User: The target is a STAS domain-containing protein from Candidatus Falkowbacteria, possibly one domain of it, and the binder is an antibody Fv, VH plus VL. Residues are numbered sequentially along each chain.
Target sequence: MIKLSRKEIDMHSIPMEERGDIVILRLDGPLDPAHANALQHYLAILLTAGWKKVIIDMNEVSAILSYGCGTLTHLIKEAKQNGMQMKFFGFQPEPKAVLERNNIDKILPCYATEEEAIASFSS
Starting design: VH: QVQLQESGPGLVKPSETLSLTCAVSGYSISNFQSLGWIRQPPGKGLEWIGSIHYSGVTNYNPSLKSRVTISVDTSKNQFSLKLSSVTAADTAVYYCAGTPKSNINRSNWGQGTLVTVSS VL: QSVLTQPPSVSAAPGQKVTISCSGSSSSLGDKPVSWYQQLPGTAPKKLIYDNNKRLSGIPDRFSGSKSGTSATLGITGLQTGDEADYYCGTPSVLLGIVFGGGTKLEIK

This is the structural model for those sequences.
Amino acid sequence: MIKLSRKEIDMHSIPMEERGDIVILRLDGPLDPAHANALQHYLAILLTAGWKKVIIDMNEVSAILSYGCGTLTHLIKEAKQNGMQMKFFGFQPEPKAVLERNNIDKILPCYATEEEAIASFSS
Amino acid sequence: QVQLQESGPGLVKPSETLSLTCAVSGYSISNFQSLGWIRQPPGKGLEWIGSIHYSGVTNYNPSLKSRVTISVDTSKNQFSLKLSSVTAADTAVYYCAGTPKSNINRSNWGQGTLVTVSS
Amino acid sequence: QSVLTQPPSVSAAPGQKVTISCSGSSSSLGDKPVSWYQQLPGTAPKKLIYDNNKRLSGIPDRFSGSKSGTSATLGITGLQTGDEADYYCGTPSVLLGIVFGGGTKLEIK
């Protein structure tokens, strides 16, 4: 019988970094349903706290499944509806190809580097 | 119409676990963007304890993280707080709160419940 | 000791105006959105202002917010005895969720 507390079994936490008024979420692994749901739920917490500028680090995202594509589309729309700017950087080649095949790249603010994504809030 | 109501023992002995439940009525707990617990020691200011999404994703105040667990029970439309190893410093009014998806800038707070840690 | 510093109290007569300050650092306040909460005696806090200067629906326009540098200000004009309360500022933090100021007691004399 497992007797561990909830906090000892947090399998889907996403590292968050604060840079002034910007939060950077560092994704790791494939954007499958579990990781996509975690991202959606962390975003909900950030929206409630009042954050308006979020960057998603995709450098360690190895794959984007069809559920993940739908999640990214939904998150961009939800963020926009609530006055939050959501931006992405660091797509690996295969995930980037997935976005392009589905024409999602045209609606995602994507940047090559973290620095470019951060700088994009100043223009 | 939306109501949050804290419940639980008002007196807890030192070293034991403080346990509170927040019951939500008039609104499904799954329609909140975030649910949270805040406390206020008598005569003092507000301290955020932690937040939870109804799916189970949590974020805790680092000063309390080793002792705190927040959980949700969607079937009962409730969420809970457990704070282990309490001392007199944990005596406070405890509030539950929720931010509805329909207006992320609004917070619905419970009335608060005093929990006293004393022998 | 609070990351966000507020005066412990302010006072004014009915009909007058008052300002309540909230001071922080570049990291604790800076460019971050500021919220303001009112806590009437014996009640839970109620959010008044979000995003520095935007009023929640139902909040009278005699409540206003502003921010400059590492300081934010809640302004209240046309003071009424029902405004006697504790007022808190708050900012987001990835480490602390929401960081509240120490609170300011407004006394109406």
How does the starting design sit on the target?

Advisor: VH lies mainly over target helices. Q33 hydrogen-bonds to target E78, S34 and T99 pack against T48, and H53, S55 and V57 gather around H41, with S55 also hydrogen-bonding to it. I104 packs against target L47 and N82. VL covers strands and loops: K32 forms a salt bridge with target E18 and packs on W51, D51 pairs with K52, P92 packs on A49 and W51, and V94 packs on M16, E18, V23 and W51 while its backbone hydrogen-bonds to E18. VL D31 sits against target D21, which has the same charge. The structures and the binding effects discussed here are all computed estimates, and only experiments could confirm them.

User: Take a mutant with three mutations: VH S51→T, VH H53→R and VL G97→E. What happens?

Advisor: Before the change, VH H53 packs on target H41, while VH S51 and VL G97 only just reach I45 and A49. The mutant is predicted to bind much more weakly, so the starting design remains the best design so far. Its modelled pose is too uncertain to read new contacts from. All three side chains grow and two gain charge, which may suit this surface poorly, but the blame can't be divided.

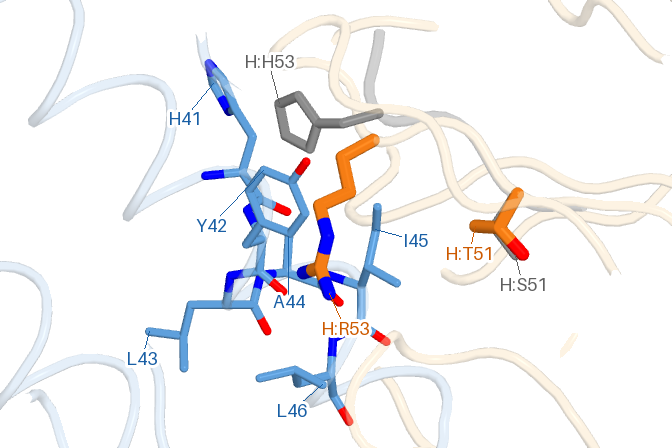
Close-up of VH S51→T and H53→R near target H41, I45 and L46, with the variant laid onto the earlier design's pose; old side chains are gray, new ones orange and target residues blue. Each close-up shows one of several predicted models, with close polar atoms joined by dashes; the description keeps to bonds found in a majority of the models.

User: What about VH N105→D alone? Target K52 is nearby.

Advisor: N105 makes only slight contact with K52, and aspartate would put a negative charge near that lysine. Even so, predicted binding is reduced, and the starting design stays in place. No reliable pose comes with this mutant, so the contacts don't explain the result. An opposite charge nearby is evidently no guarantee of a gain.

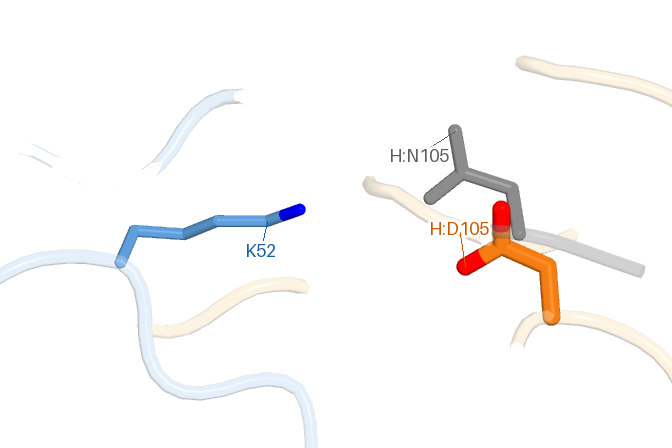
Close-up of VH N105→D beside target K52.

User: Next, VL P92→L. Would a bigger nonpolar side chain do well there?

Advisor: P92 packs on target A49 and W51. Leucine keeps the nonpolar character but is larger and more flexible. The mutation is predicted to be damaging, and the best design so far is unchanged. The new placement isn't modelled with confidence; leucine's extra bulk may be hard to fit against A49 and W51.

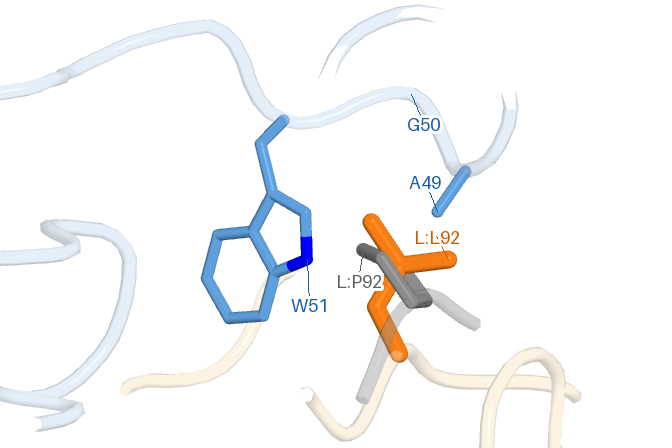
Close-up of VL P92→L near target A49, G50 and W51.

User: Then try the smaller option, VL P92→A, on the same design.

Advisor: The same contacts with target A49 and W51 are at stake. This mutant, too, is predicted to bind more weakly, and it isn't carried forward. Again the pose is unclear. Alanine offers less surface for packing, a plausible cost. With leucine also unfavorable, being nonpolar doesn't seem to be enough at this position.

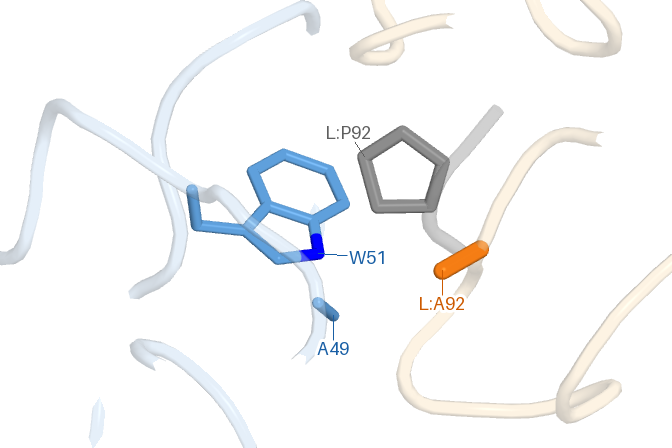
Close-up of VL P92→A near target A49 and W51.

User: What does VH I104→T do?

Advisor: I104 packs on target L47 and N82, and threonine is smaller and more polar. The mutation is predicted to be tolerated, with affinity about the same, so the starting design is kept. T104 has no lasting contact with the target in the model. Isoleucine's packing there may therefore add little in this particular design.

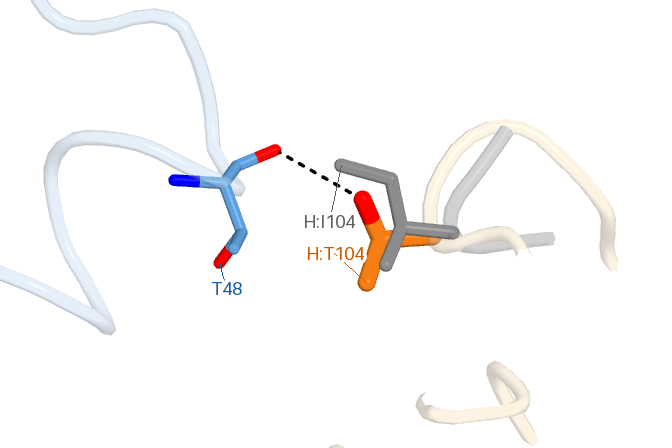
Close-up of VH I104→T near target T48, with the old binder laid onto the new pose.

User: Now VH Q33→P. That gives up a side chain able to hydrogen-bond.

Advisor: It does: Q33 hydrogen-bonds to target E78. Yet the mutation is predicted to be advantageous, and this mutant becomes the best design so far. The pose shifts, and P33 packs on target A44 and T48. Nonpolar packing against the helix probably makes up for the lost hydrogen bond.

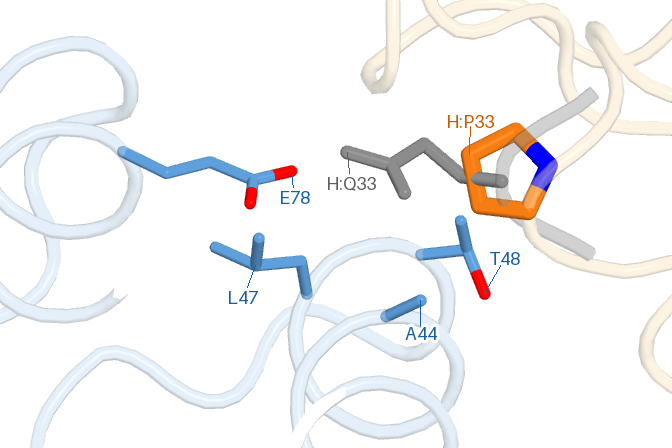
Close-up of VH Q33→P near target A44, L47, T48 and E78.

User: With P33 in place, what about VL K32→Q?

Advisor: K32 forms a salt bridge with target E18 and packs on W51. Glutamine is polar but uncharged. Predicted affinity is much lower, and the P33 design stays the best. The new pose can't be trusted in detail, but losing the positive charge opposite E18 is a likely reason.

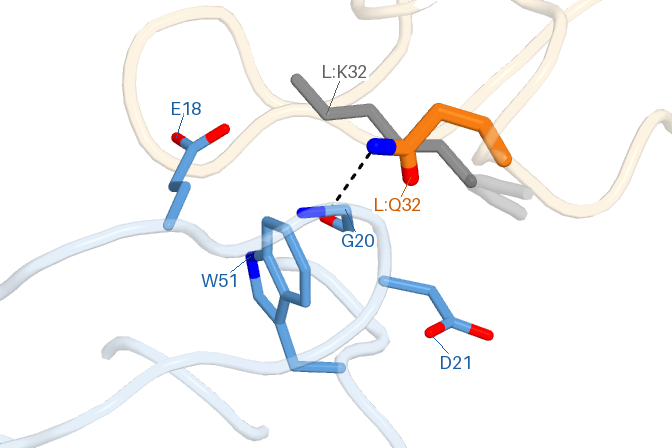
Close-up of VL K32→Q near target E18, G20, D21 and W51.

User: Another triple: VH K101→E, VH N105→G and VL L56→P.

Advisor: Of the three original residues, only N105 comes near the target, brushing K52. The mutant is predicted to bind more weakly and is set aside. E101 now lies close to target E78, while G105 and P56 have no lasting contact. The pose moves, and VH S34 stops packing on T48 while S55 loses its hydrogen bond to H41. Repulsion between E101 and E78 may contribute, though the mutations were not separated.

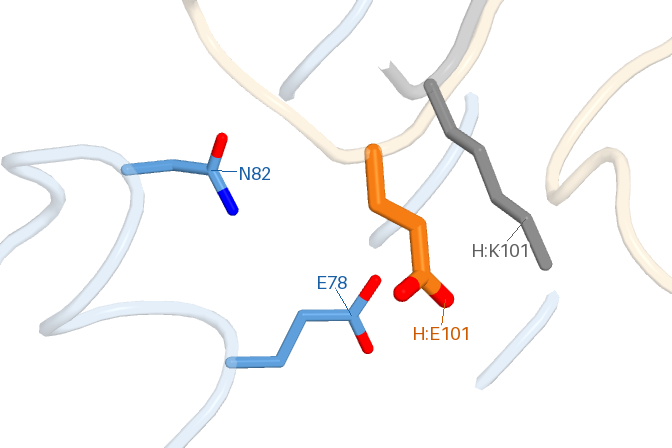
Close-up of VH K101→E near target E78 and N82.

User: And VH S34→G, VH H53→Y and VL D31→S together?

Advisor: In the best design so far, VH S34 packs on target T48, H53 packs on H41 and I45, and VL D31 sits against D21. Predicted binding is reduced, so P33 alone is still carried forward. G34 has no steady contact, Y53 keeps only I45, and S31 still packs on D21. The shifted pose gains contacts from VH Y54 to H41, VH S55 to M11 and VL P33 to G50, but loses the S55 hydrogen bond to H41. Removing the serine side chain at VH 34 may cost something, but no single mutation can be held responsible.

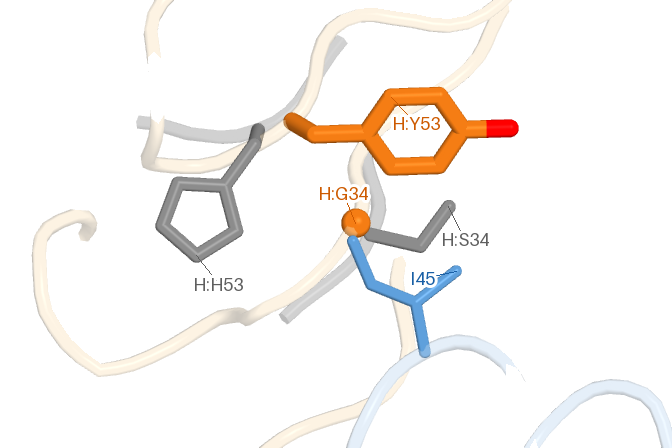
Close-up of VH S34→G and H53→Y near target I45, with the old binder laid onto the new pose.

User: What does VL D51→E change, given that the charge stays the same?

Advisor: By this stage D51 is merely close to target K52. The longer glutamate is predicted to improve binding, and the best design so far now carries VH P33 and VL E51. E51 itself is still only close to K52. The pose moves elsewhere: VH P33 trades A44 for L47 and N82, and the S34 side chain hydrogen-bonds to the backbone of T48, while H53 and S55 lose H41. The gain may come more from this rearrangement than from E51's own contact.

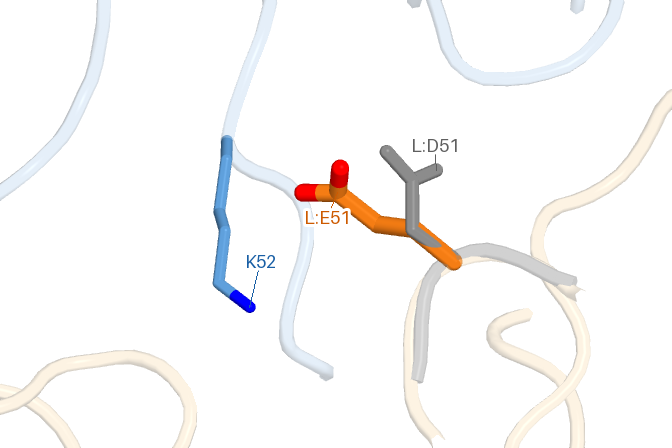
Close-up of VL D51→E near target K52, with the old binder laid onto the new pose.

User: From there, consider VH P33→Q, N103→D and I104→V in one mutant.

Advisor: P33 packs on target L47 and N82, I104 packs on K52 and G83, and N103 has no steady contact. The mutant is predicted to bind far more weakly, so the P33 and E51 design stands. No dependable pose is available. Swapping nonpolar P33 for polar glutamine is a candidate cause, but this mutant alone can't show it.

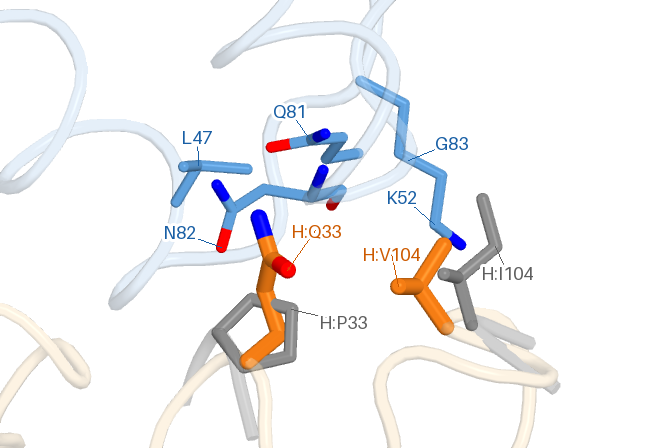
Close-up of VH P33→Q and I104→V near target L47, K52, Q81, N82 and G83, with the variant laid onto the earlier design's pose.

User: Keep P33, then, and combine VH N103→D and I104→V with VL S93→N.

Advisor: VL S93 lies near target E18, A49 and W51, without firm contact. This mutant is predicted to bind much more tightly, and all three mutations join the best design so far. V104 packs on target K52, N82 and G83, D103 has no steady contact, and N93 stays near E18 and W51. VH H53 gains a hydrogen bond to E78, while VL V94 no longer packs on M16. The smaller nonpolar V104 may fit well, but the three contributions can't be separated. D103 and V104 were also in the previous mutant, so its poor result probably reflects Q33, or the lack of N93.

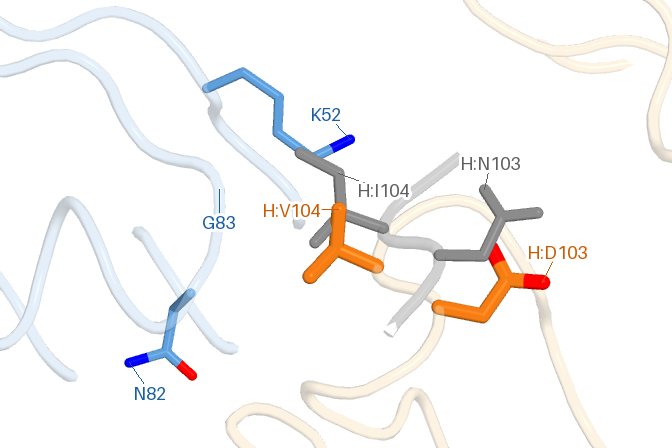
Close-up of VH N103→D and I104→V near target K52, N82 and G83.

User: How does VH T58→V fare on that design?

Advisor: T58 makes only slight contact with target I45, and valine is similar in size but nonpolar. The mutation is predicted to be strongly damaging and is not kept. V58 ends up near target I9 and D10 in a shifted pose. VL D31 gains packing on G20, but VH H53 loses its hydrogen bond to E78. That loss may matter, though the contacts don't fully account for so large a drop.

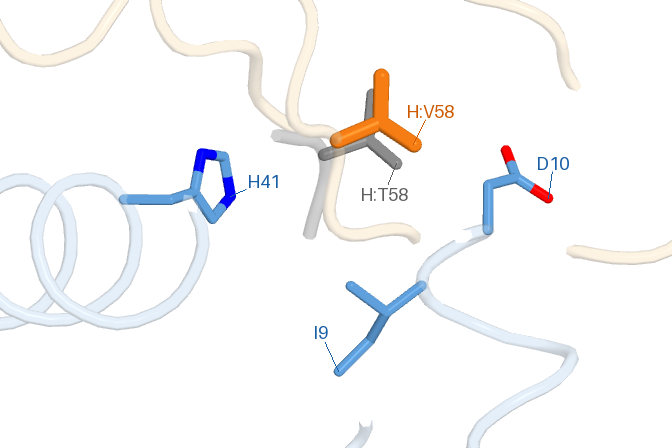
Close-up of VH T58→V near target I9, D10 and H41, with the old binder laid onto the new pose.

User: Now VH I52→L, V57→P and K101→R together.

Advisor: V57 packs on target H41 and A44, K101 packs on N82, and I52 just reaches T48. Predicted affinity is far lower, and the best design so far is unchanged. P57 keeps H41 but not A44, R101 only comes near E78, and L52 has no steady contact. In the shifted pose, H53 reaches H41, T99 reaches T48 and V104 reaches L47, but P33 leaves N82, and S34 and S51 both lose T48. The lost helix contacts may outweigh the new ones; which mutation is behind them is unknown.

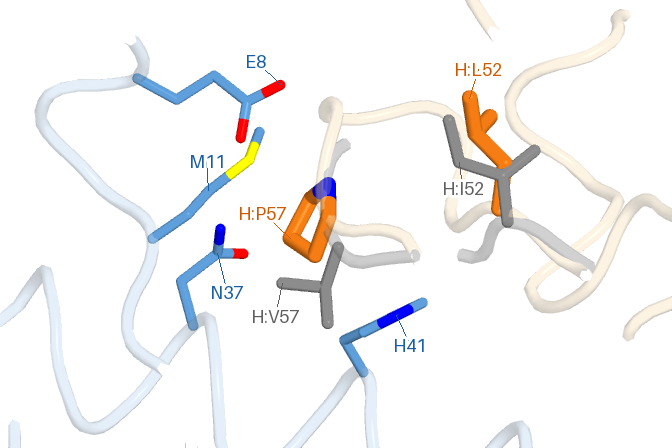
Close-up of VH I52→L and V57→P near target E8, M11, N37 and H41, with the old binder laid onto the new pose.

User: And VH N59→M?

Advisor: N59 packs on target I45 and hydrogen-bonds to T48. The mutant is predicted to bind much more weakly, so it is rejected. M59 packs on M16, Y42 and I45, and VH H53, S55 and T99 pick up contacts with H41 or T48. However, the N59 hydrogen bond goes, as do P33's packing on N82 and the contacts of S34 and S51 with T48. Methionine can't replace asparagine's polar contact, which is a likely part of the cost.

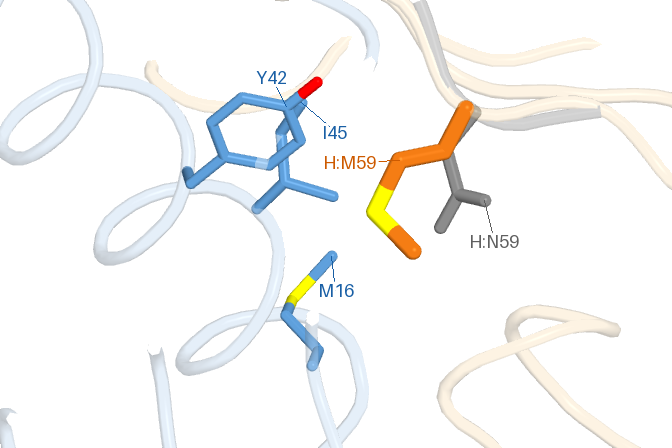
Close-up of VH N59→M near target M16, Y42 and I45, with the old binder laid onto the new pose.

User: Which design comes out best overall?

Advisor: It is the one with VH Q33→P, N103→D and I104→V and VL D51→E and S93→N, predicted to bind far more tightly than the starting design, with a confidently modelled interface.
Best design: VH: QVQLQESGPGLVKPSETLSLTCAVSGYSISNFPSLGWIRQPPGKGLEWIGSIHYSGVTNYNPSLKSRVTISVDTSKNQFSLKLSSVTAADTAVYYCAGTPKSDVNRSNWGQGTLVTVSS VL: QSVLTQPPSVSAAPGQKVTISCSGSSSSLGDKPVSWYQQLPGTAPKKLIYENNKRLSGIPDRFSGSKSGTSATLGITGLQTGDEADYYCGTPNVLLGIVFGGGTKLEIK

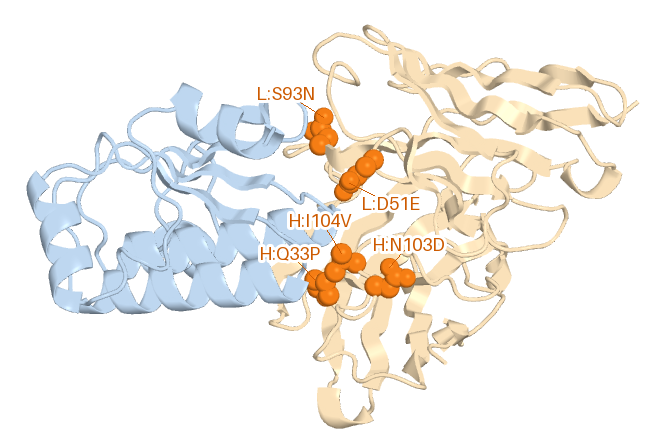
The whole complex, with the target pale blue, the binder pale orange and the side chains that differ from the start shown as orange spheres.

User: So what does this target want from a binder?

Advisor: On the VH side, the predictions favor compact nonpolar packing on the helices and polar side chains that reach T48 and E78. Proline suits position 33: it helped when introduced alone, and the mutant that returned it to glutamine fared badly, though with other changes. S34, S51 and N59 serve T48, and replacing N59 with methionine was costly. Keep T58 too, even though its contacts don't show why. H53 is best left alone, since arginine and tyrosine appeared only in weaker combinations. Position 104 is more forgiving: threonine made no difference in the starting design, and valine belongs to the best one.

On the VL side, keep a positive charge at position 32 for target E18, and proline at 92 against A49 and W51, where both leucine and alanine were unfavorable. An acid suits position 51 near K52, with glutamate predicted to be better than aspartate.

Avoid placing negative charge near target E78, a caution that rests on one combined mutant. Don't assume that an acid near K52 always helps, either: at VH 105, aspartate did not.